Scientist: The target is a sterol carrier protein from Thermoprotei, and the binder is a 67-residue minibinder.

Target sequence: MASLELMKKTAEIVNSDPKLKSQMKGPLYIQFQIEGEPPFYMEIAPDGTVKIVEGKHGSPAVTLIAKDEVMVGIIKGELDPVRAYLKGELKINGDIFIAQRIGSILSQIKGRL

Starting design: NWPISTSSIINFGLMFFVKKARKLKDKPGFEFARRVIRKSLKKETKPFHIKVFESFLDVVEEELAEL

Structure prediction before any mutation:
């Protein structure tokens, strides 16, 4: 699943970059649900360390639901999650500001994935 | 910690309202949403909150240009 592999690589980049890590102040759990695929979530620790965990979290701050293609675009920083939501390509359960903040951080890694 | 704020509450309402207006092609609905977004932007100081409202405004303006 392309989204999961990209998100694992994203976590490695963030964990190795103090500037990105400082922007990821947890604790925060972001749930990703890819239509027709196994789910995974991003676990952000208070120190900004990011883990990608396969499965569902019991109480995520926000859940993002989309087709793999849409989710890949968001992870690569090529697609604005707010615009994707408004156009019906992305479903969001939770605070859209969290989704936009994650999208903004992901856009800083654009070209390194 | 990422707490819910007054801007978040307005944003939740806009999310539902704009999606409904798009489905119905509701020009007066988009005009109302534009007024709410512009009013929110005058008060908003946080960069990522501003970007969210700007994304909403871009979509609303695109829809209005086609109606």
């Amino acid at each position: 699943m392309a989204s999961l592999e990209l998100m694992k690589k994203t976590a490695e980049i963030v964990n190795s970059d103090p500037k990105l890590k400082s922007q990821m102040k947890g604790p925060l759990y972001i749930q990703f649900q890819i239509e027709g695929e196994p789910p995974f979530y991003m676990e952000i620790a208070p120190d900004g360390t990011v883990k990608i965990v396969e499965g569902k979290h019991g109480s995520p701050a926000v859940t993002l639901i989309a087709k793999d293609e849409v989710m890949v675009g968001i992870i690569k920083g090529e697609l604005d999650p707010v615009r994707a939501y408004l156009k019906g390509e992305l479903k969001i359960n939770g605070d859209i500001f969290i989704a936009q903040r994650i999208g903004s951080i992901l856009s800083q890694i654009k070209g390194r994935l | 910690n990422w707490p819910i704020s007054t801007s978040s509450i307005i944003n939740f309402g806009l999310m539902f309202f704009v999606k409904k207006a798009r489905k119905l092609k509701d020009k007066p609905g988009f005009e109302f949403a534009r007024r709410v977004i512009r009013k929110s932007l005058k008060k908003e100081t946080k960069p990522f909150h501003i970007k969210v409202f700007e994304s909403f405004l871009d979509v609303v303006e695109e829809e209005l240009a086609e109606l």

How does the design sit?

Colleague: All structures and effects here come from a structure prediction model, not from measurement, and real binding may differ. The binder's first and third helices cover a hydrophobic patch formed by target Val82, Tyr85, Leu86, Ile96 and Phe97. Binder Trp2, in the opening loop, rests on target Leu28, Ile98, Arg101 and Ile102, while binder Glu62 forms salt bridges with target Arg83 and Lys87.

Scientist: Call the best design so far the parent. In its first helix, Phe16 grazes target Tyr85. Tell me if Phe16 to Ile compromises predicted binding.

Colleague: It doesn't; it greatly strengthens it in the model, and this becomes the parent. Ile16 has no steady target contact, but the pose shifts. Binder Ile4 meets target Phe97, and binder Ser8 hydrogen-bonds to target Gln100 through both backbone and side chain. Removing the bulky ring may let the helix settle differently.

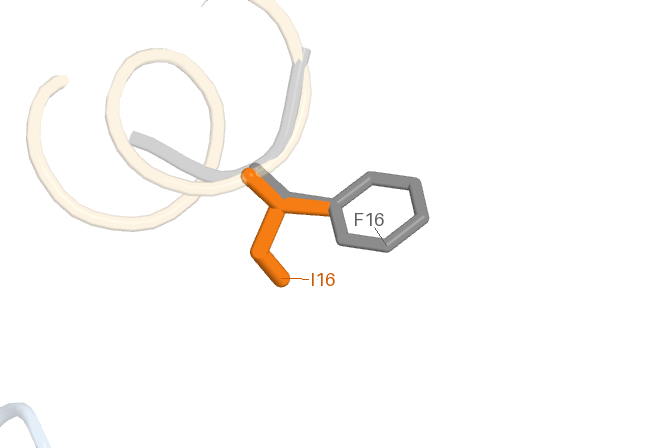
Phe16 to Ile, with the old binder laid onto the new pose, the old side chain gray and the new orange; target residues, otherwise blue, are too distant to draw. Here and below, any dashes link polar atoms that lie close in one sampled model; a bond that most other predictions lack is treated as absent in the text.

Scientist: Binder Asn1 brushes target Lys25 and Gly26, Trp2 rests on target Arg101, and Asn11 grazes target Gln100. Does a variant with Asn1 to Tyr, Trp2 to Gln and Asn11 to Ser retain, exceed or fall short of the parent's binding?

Colleague: It is predicted to fall far short. Tyr1 has no steady contact, Gln2 only skims the target, and Ser11 meets target Phe97. The pose shifts, and binder Ser8 loses both hydrogen bonds. Losing the tryptophan ring may loosen the loop, though that mutation isn't isolated.

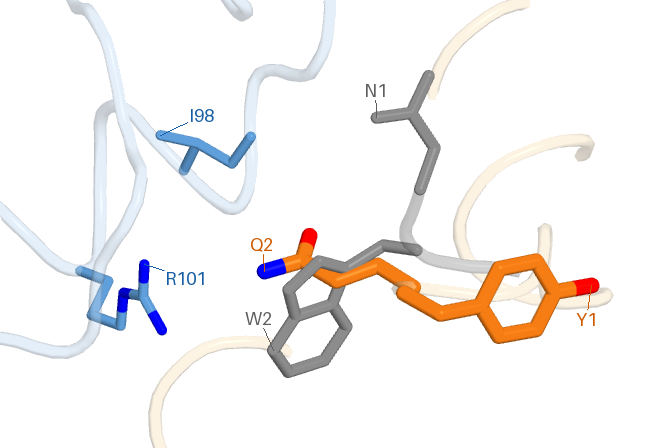
Trp2 to Gln and Asn1 to Tyr near target Ile98 and Arg101, with the old binder laid onto the new pose.

Scientist: Binder Phe56, in the third helix, lies against target Val82 and Leu86. Should I expect Phe56 to Ile, with Trp2 to Phe and Asn11 to Ile, to leave binding intact or change it?

Colleague: Expect it to stay about intact, so the parent stands. Each new side chain touches what the old one did, suggesting that smaller hydrophobic groups suffice at binder positions 2 and 56.

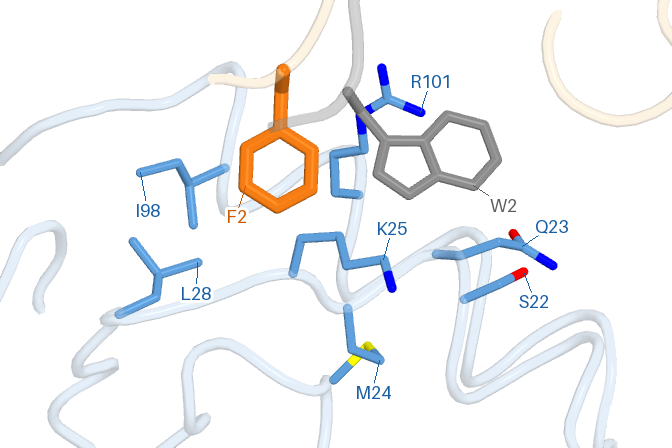
Trp2 to Phe among target residues including Met24, Lys25, Leu28 and Arg101.

Scientist: With Phe56 to Ile alone, is the binder a weaker or stronger partner?

Colleague: Apparently neither, as modelled. Ile56 keeps target Leu86 but loses target Val82, which binder Met15 picks up, perhaps compensating. Binder Ser8 loses both hydrogen bonds without evident cost.

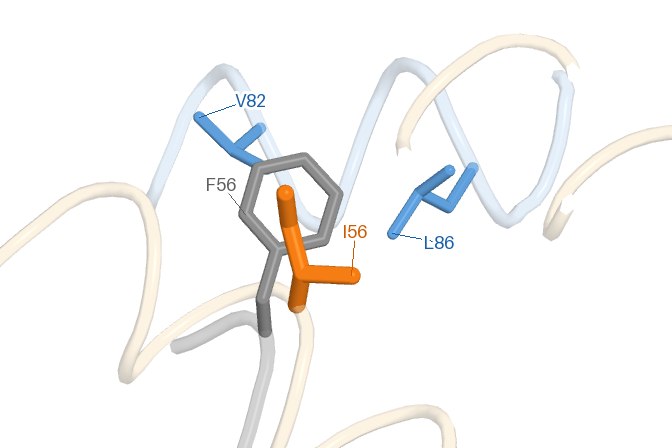
Phe56 to Ile beside target Val82 and Leu86.

Scientist: Binder Met15 touches target Tyr85 and Ile96. In the third helix, Phe48 covers target Gly103 and Ser104, and Glu54 has no steady contact. Should we expect improvement from Met15 to Leu, Phe48 to Ser and Glu54 to Asn?

Colleague: No, expect a steep decline. The variant cannot be placed reliably on the target, so there are no contacts to explain it.

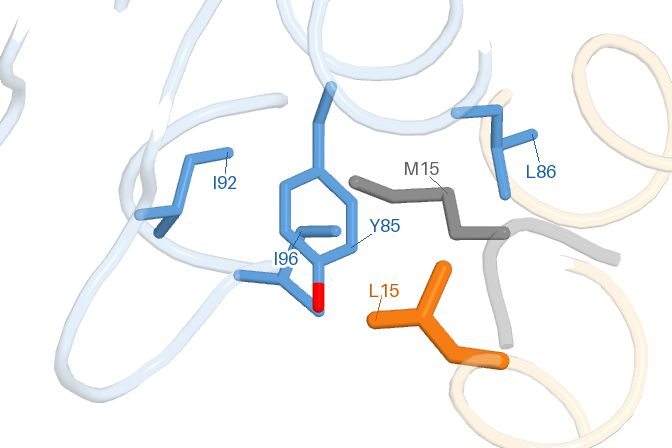
Met15 to Leu with target Tyr85, Leu86, Ile92 and Ile96.

Scientist: Binder Phe12, in the first helix, sits on target Ile96 and Phe97. Tell me if Phe12 to Ile compromises binding.

Colleague: Yes, predicted binding is compromised. Ile12 keeps both partners. Binder Ser8 loses its backbone hydrogen bond, but that also happens in neutral steps, so the contacts leave this unexplained.

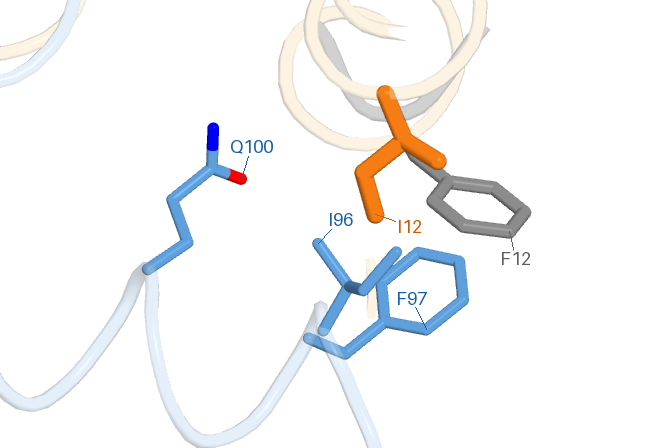
Phe12 to Ile with target Ile96, Phe97 and Gln100.

Scientist: Take Phe12 to Val on that same patch, plus Asn1 to Gln and Trp2 to Phe in the loop. Does this retain, exceed or fall short of the parent's binding?

Colleague: It roughly retains it in the prediction, and the parent stays. Val12 still reaches target Ile96 and Phe97, Phe2 grazes target Arg101, and Gln1 has no steady contact. In this combination, position 12 seems not to need a ring.

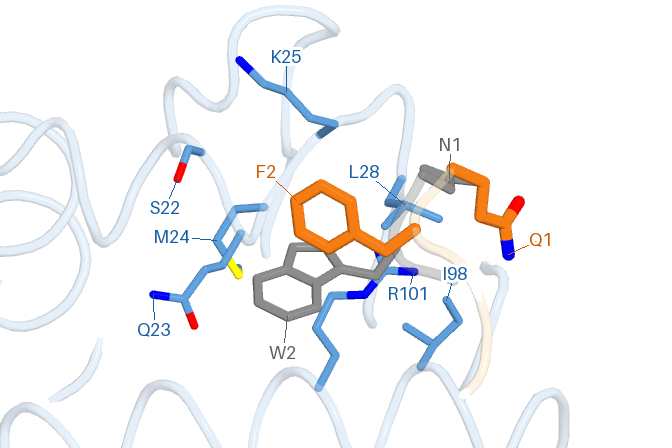
Trp2 to Phe and Asn1 to Gln near target Met24, Lys25, Leu28 and Arg101.

Scientist: Binder Ser8 touches target Phe97 as well as bonding to target Gln100. Would Ser8 to Asp, Phe12 to Val and Phe48 to Ser leave binding intact or change it?

Colleague: Expect a change, much for the worse. Val12 keeps its partners, but Asp8 loses the hydrogen bonds and Ser48 has no steady contact. Uncovering target Gly103 and Ser104 could be costly, as could putting a charge against target Phe97.

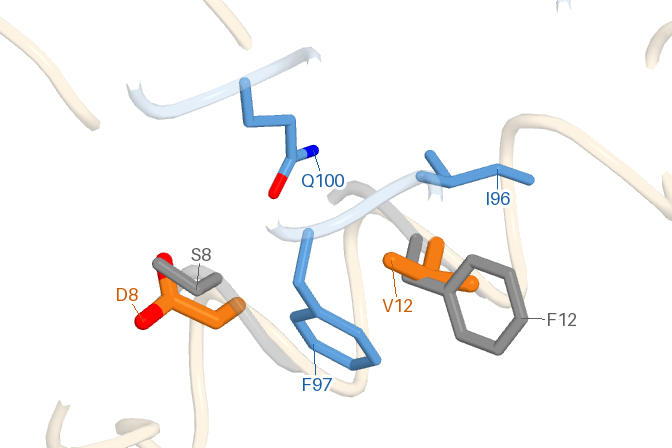
Phe12 to Val and Ser8 to Asp with target Ile96, Phe97 and Gln100.

Scientist: Phe48 to Tyr adds a hydroxyl to the ring over target Gly103 and Ser104. Is that variant a weaker or stronger partner?

Colleague: Weaker, it appears from the model. Tyr48 leaves those residues for target Gln100. Glycine exposes a flat stretch of helix that may suit a plain ring but accommodate the hydroxyl poorly.

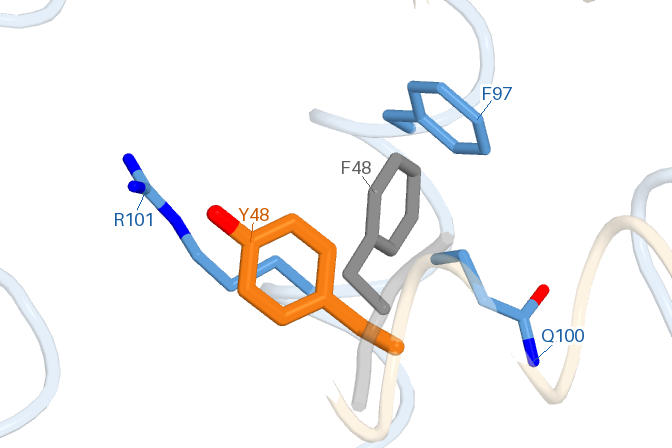
Phe48 to Tyr near target Phe97, Gln100 and Arg101, with the old binder laid onto the new pose.

Scientist: Binder Arg22, in the first helix, leans on target Leu86 and hydrogen-bonds to its backbone. Should Arg22 to Tyr, with Asn1 to Tyr and Phe12 to Met, improve the binder?

Colleague: No, expect a large decline. Tyr22 touches target Leu86 and Lys87 without that bond, Tyr1 and Met12 make no steady contact, and binder Ser8 loses its bonds. The lost packing and polar contacts may add up.

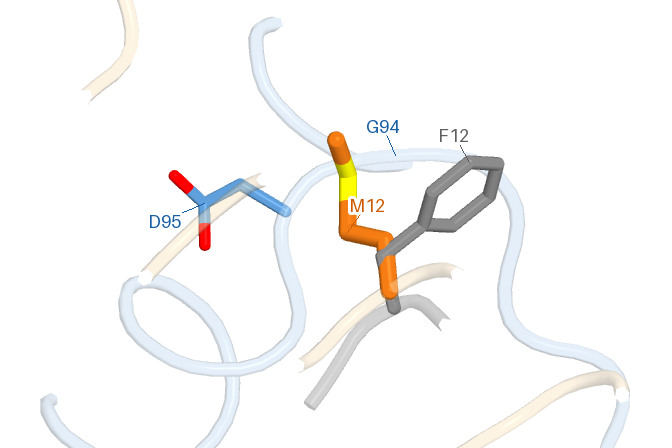
Phe12 to Met near target Gly94 and Asp95, with the old binder laid onto the new pose.

Scientist: Binder Pro3, in the loop, has no lasting target contact. Tell me if Pro3 to Asp compromises binding.

Colleague: It doesn't; it strengthens predicted binding, and this becomes the parent. The backbone of Asp3 hydrogen-bonds to target Arg101, and binder Asn11 settles against target Gln100. Removing proline's constraint probably frees the loop, and a negative charge may suit the nearby arginine.

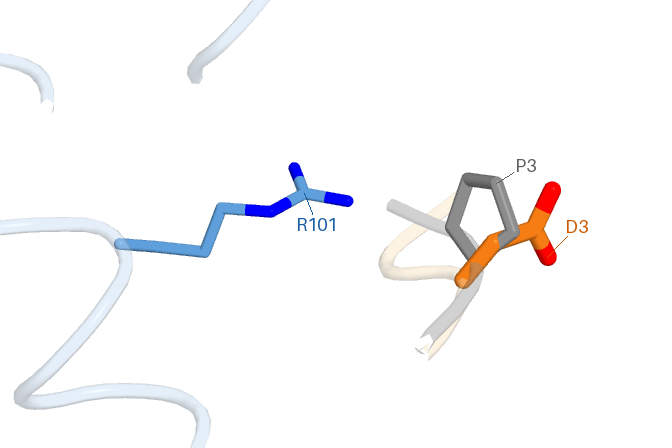
Pro3 to Asp beside target Arg101.

Scientist: Alongside those contacts, binder Ile4 rests on target Phe97. Does a variant with Asp3 to Arg, Ile4 to Ala and Asn11 to His retain, exceed or fall short of this parent's binding?

Colleague: It falls short in the prediction. Arg3 keeps the backbone bond and Ala4 still meets target Phe97, but His11 only brushes target Gln100. Repulsion from target Arg101 or alanine's smaller surface might contribute.

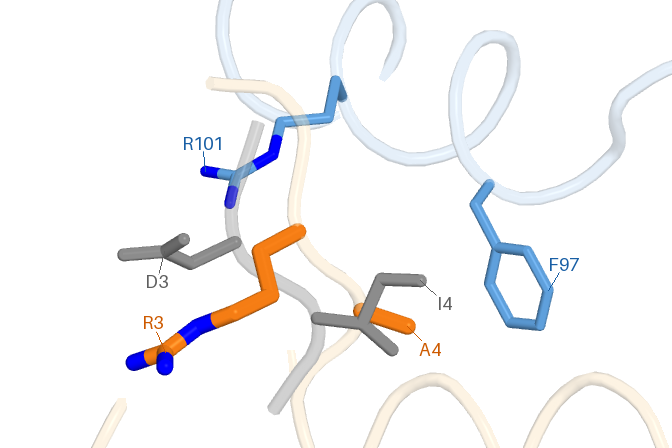
Ile4 to Ala and Asp3 to Arg with target Phe97 and Arg101.

Scientist: Binder Phe48 now covers target Gln100, Gly103 and Ser104. Should I expect Asp3 to Pro, Asn11 to Ile and Phe48 to Ser to leave binding intact or change it?

Colleague: Expect it to change sharply for the worse. The pose shifts, Pro3 loses the backbone bond, Ile11 moves onto target Ile96 and Phe97, and Ser48 scarcely reaches the target. Binder Trp2 also lets go of target Met24 and Lys25. Both the loop and the third helix seem to lose support.

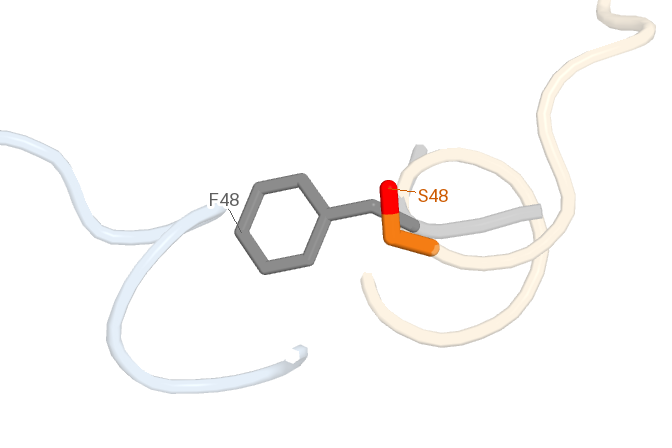
Phe48 to Ser, with the old binder laid onto the new pose and no target residue near enough to draw.

Scientist: Binder Lys19 lies against target Tyr85, Asp58 grazes target Arg83, and Ser8 bonds to target Gln100. Do Ser8 to Phe, Lys19 to Met and Asp58 to Tyr make a weaker or stronger partner?

Colleague: Far weaker, by prediction, with no dependable bound arrangement. A ring might crowd serine's small space, but there are no contacts to confirm that.

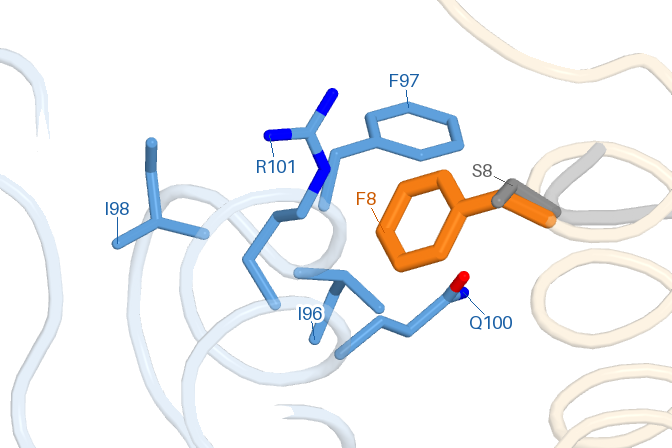
Ser8 to Phe near target Ile96, Phe97 and Gln100, with the variant laid onto the earlier design's pose.

Scientist: If we introduced Phe48 to Tyr into this parent, over target Gln100, Gly103 and Ser104, should we expect improvement?

Colleague: No, expect a decline. Tyr48 trades those partners for target Arg101, again suggesting that the hydroxyl displaces the ring.

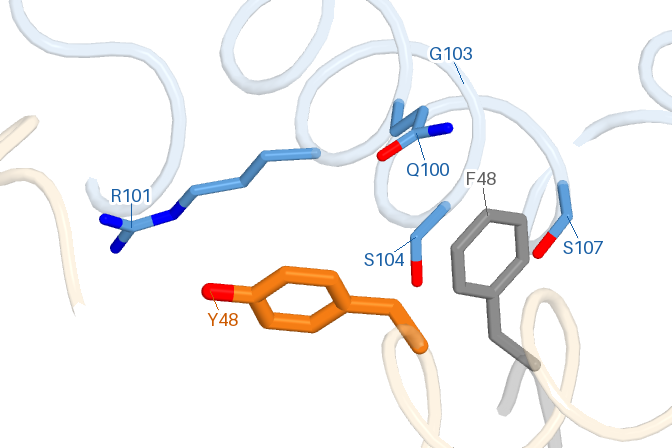
Phe48 to Tyr with target Gln100, Arg101, Gly103, Ser104 and Ser107.

Scientist: Binder Phe56 still touches target Val82 and Leu86. Tell me if Phe56 to Ile compromises binding in this parent.

Colleague: Yes, modelled binding is compromised. Ile56 keeps only target Leu86, while target Gln100 loses its bonds to binder Ser8 and its packing with binder Asn11. This mutation is neutral in the earlier parent, so perhaps this one has more to lose there.

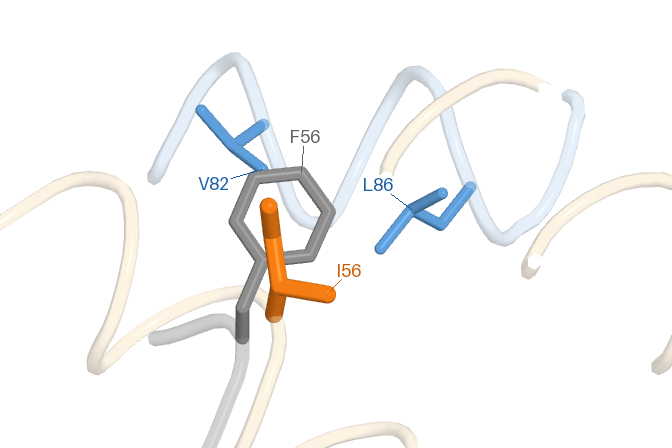
Phe56 to Ile with target Val82 and Leu86.

Scientist: Binder Phe12 sits on target Ile96 and Phe97, and Met15 on target Tyr85 and Ile96. Does combining Phe12 to Ile, Met15 to Val and Phe56 to Ile retain, exceed or fall short of the parent's binding?

Colleague: It is predicted to exceed it, and becomes the parent. Ile12 adds target Gln100, Val15 keeps target Tyr85, and Ile56 only skims its partners. Binder Ile9 reaches target Phe97, and new hydrogen bonds join binder Asn11 to target Gln100 and binder Lys19 to the backbone of target Tyr85. Neither isoleucine mutation helps alone in earlier steps, so trimming several side chains together may let the helices seat better.

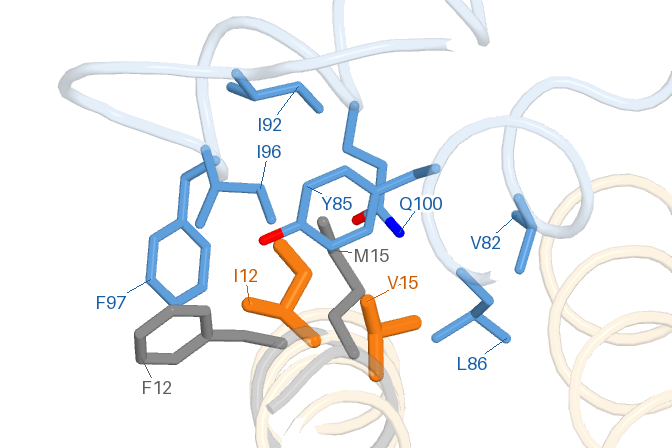
Phe12 to Ile and Met15 to Val near target Tyr85, Ile96, Phe97 and Gln100.

Scientist: Should I expect Val15 to Ala, against target Tyr85, to leave binding intact or change it?

Colleague: Expect it to stay about intact; the parent keeps valine. Ala15 still touches target Tyr85. Binder Lys19 loses its hydrogen bond while binder Ile56 settles onto target Leu86, possibly an even trade.

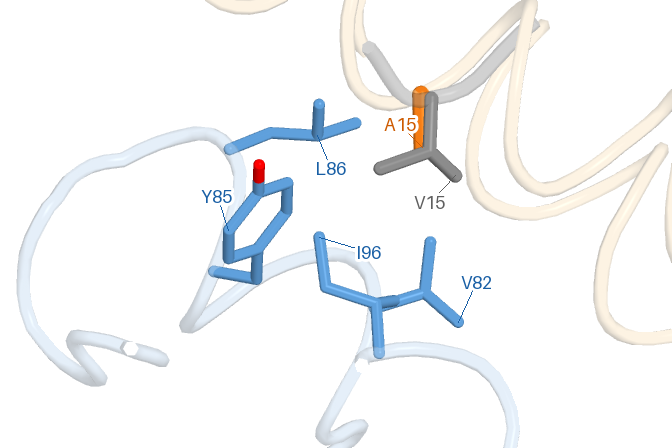
Val15 to Ala with target Val82, Tyr85, Leu86 and Ile96.

Scientist: Which design is best overall?

Colleague: The one carrying Pro3 to Asp, Phe12 to Ile, Met15 to Val, Phe16 to Ile and Phe56 to Ile. It ranks far above the start, with a confidently predicted interface.

Final design: NWDISTSSIINIGLVIFVKKARKLKDKPGFEFARRVIRKSLKKETKPFHIKVFESILDVVEEELAEL

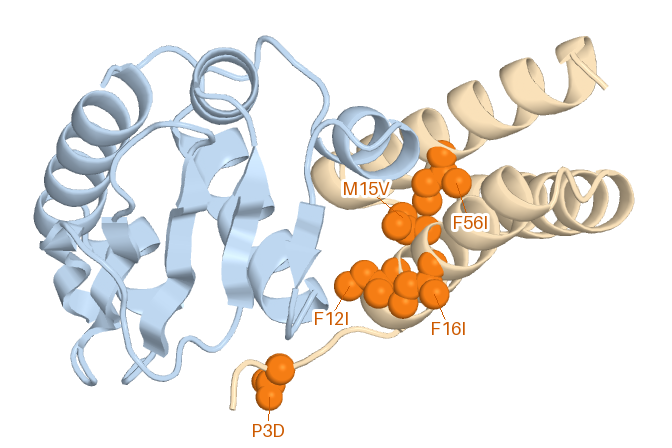
The final complex, target pale blue and binder pale orange, with side chains that differ from the start as orange spheres.

Scientist: What does this target want from a binder?

Colleague: The predictions favor hydrophobic cover of moderate size: binder Ile4, Ile9 and Ile12 around target Phe97, a small residue at 15 against target Tyr85, and binder Val18, Val52 and Val59 over target Val82 and Leu86. They favor isoleucine over phenylalanine at binder position 16, but phenylalanine at 48, over target Gly103 and Ser104, and probably an aromatic residue at 2.

Polar contacts surround that core. Binder Asp3 bonds to target Arg101, binder Ser8 and Asn11 to target Gln100, and binder Lys19 and Arg22 to the target backbone. Binder Ser55 pairs with target Asp80, and binder Glu62 with target Arg83 and Lys87.

The predictions disfavor tyrosine at binder position 48. Serine there, or aspartate or phenylalanine at 8, also looks risky, though each appears only alongside other mutations. Size changes at 12, 15 and 56 are best judged together, since a mutation that hurts alone can belong to a favorable combination.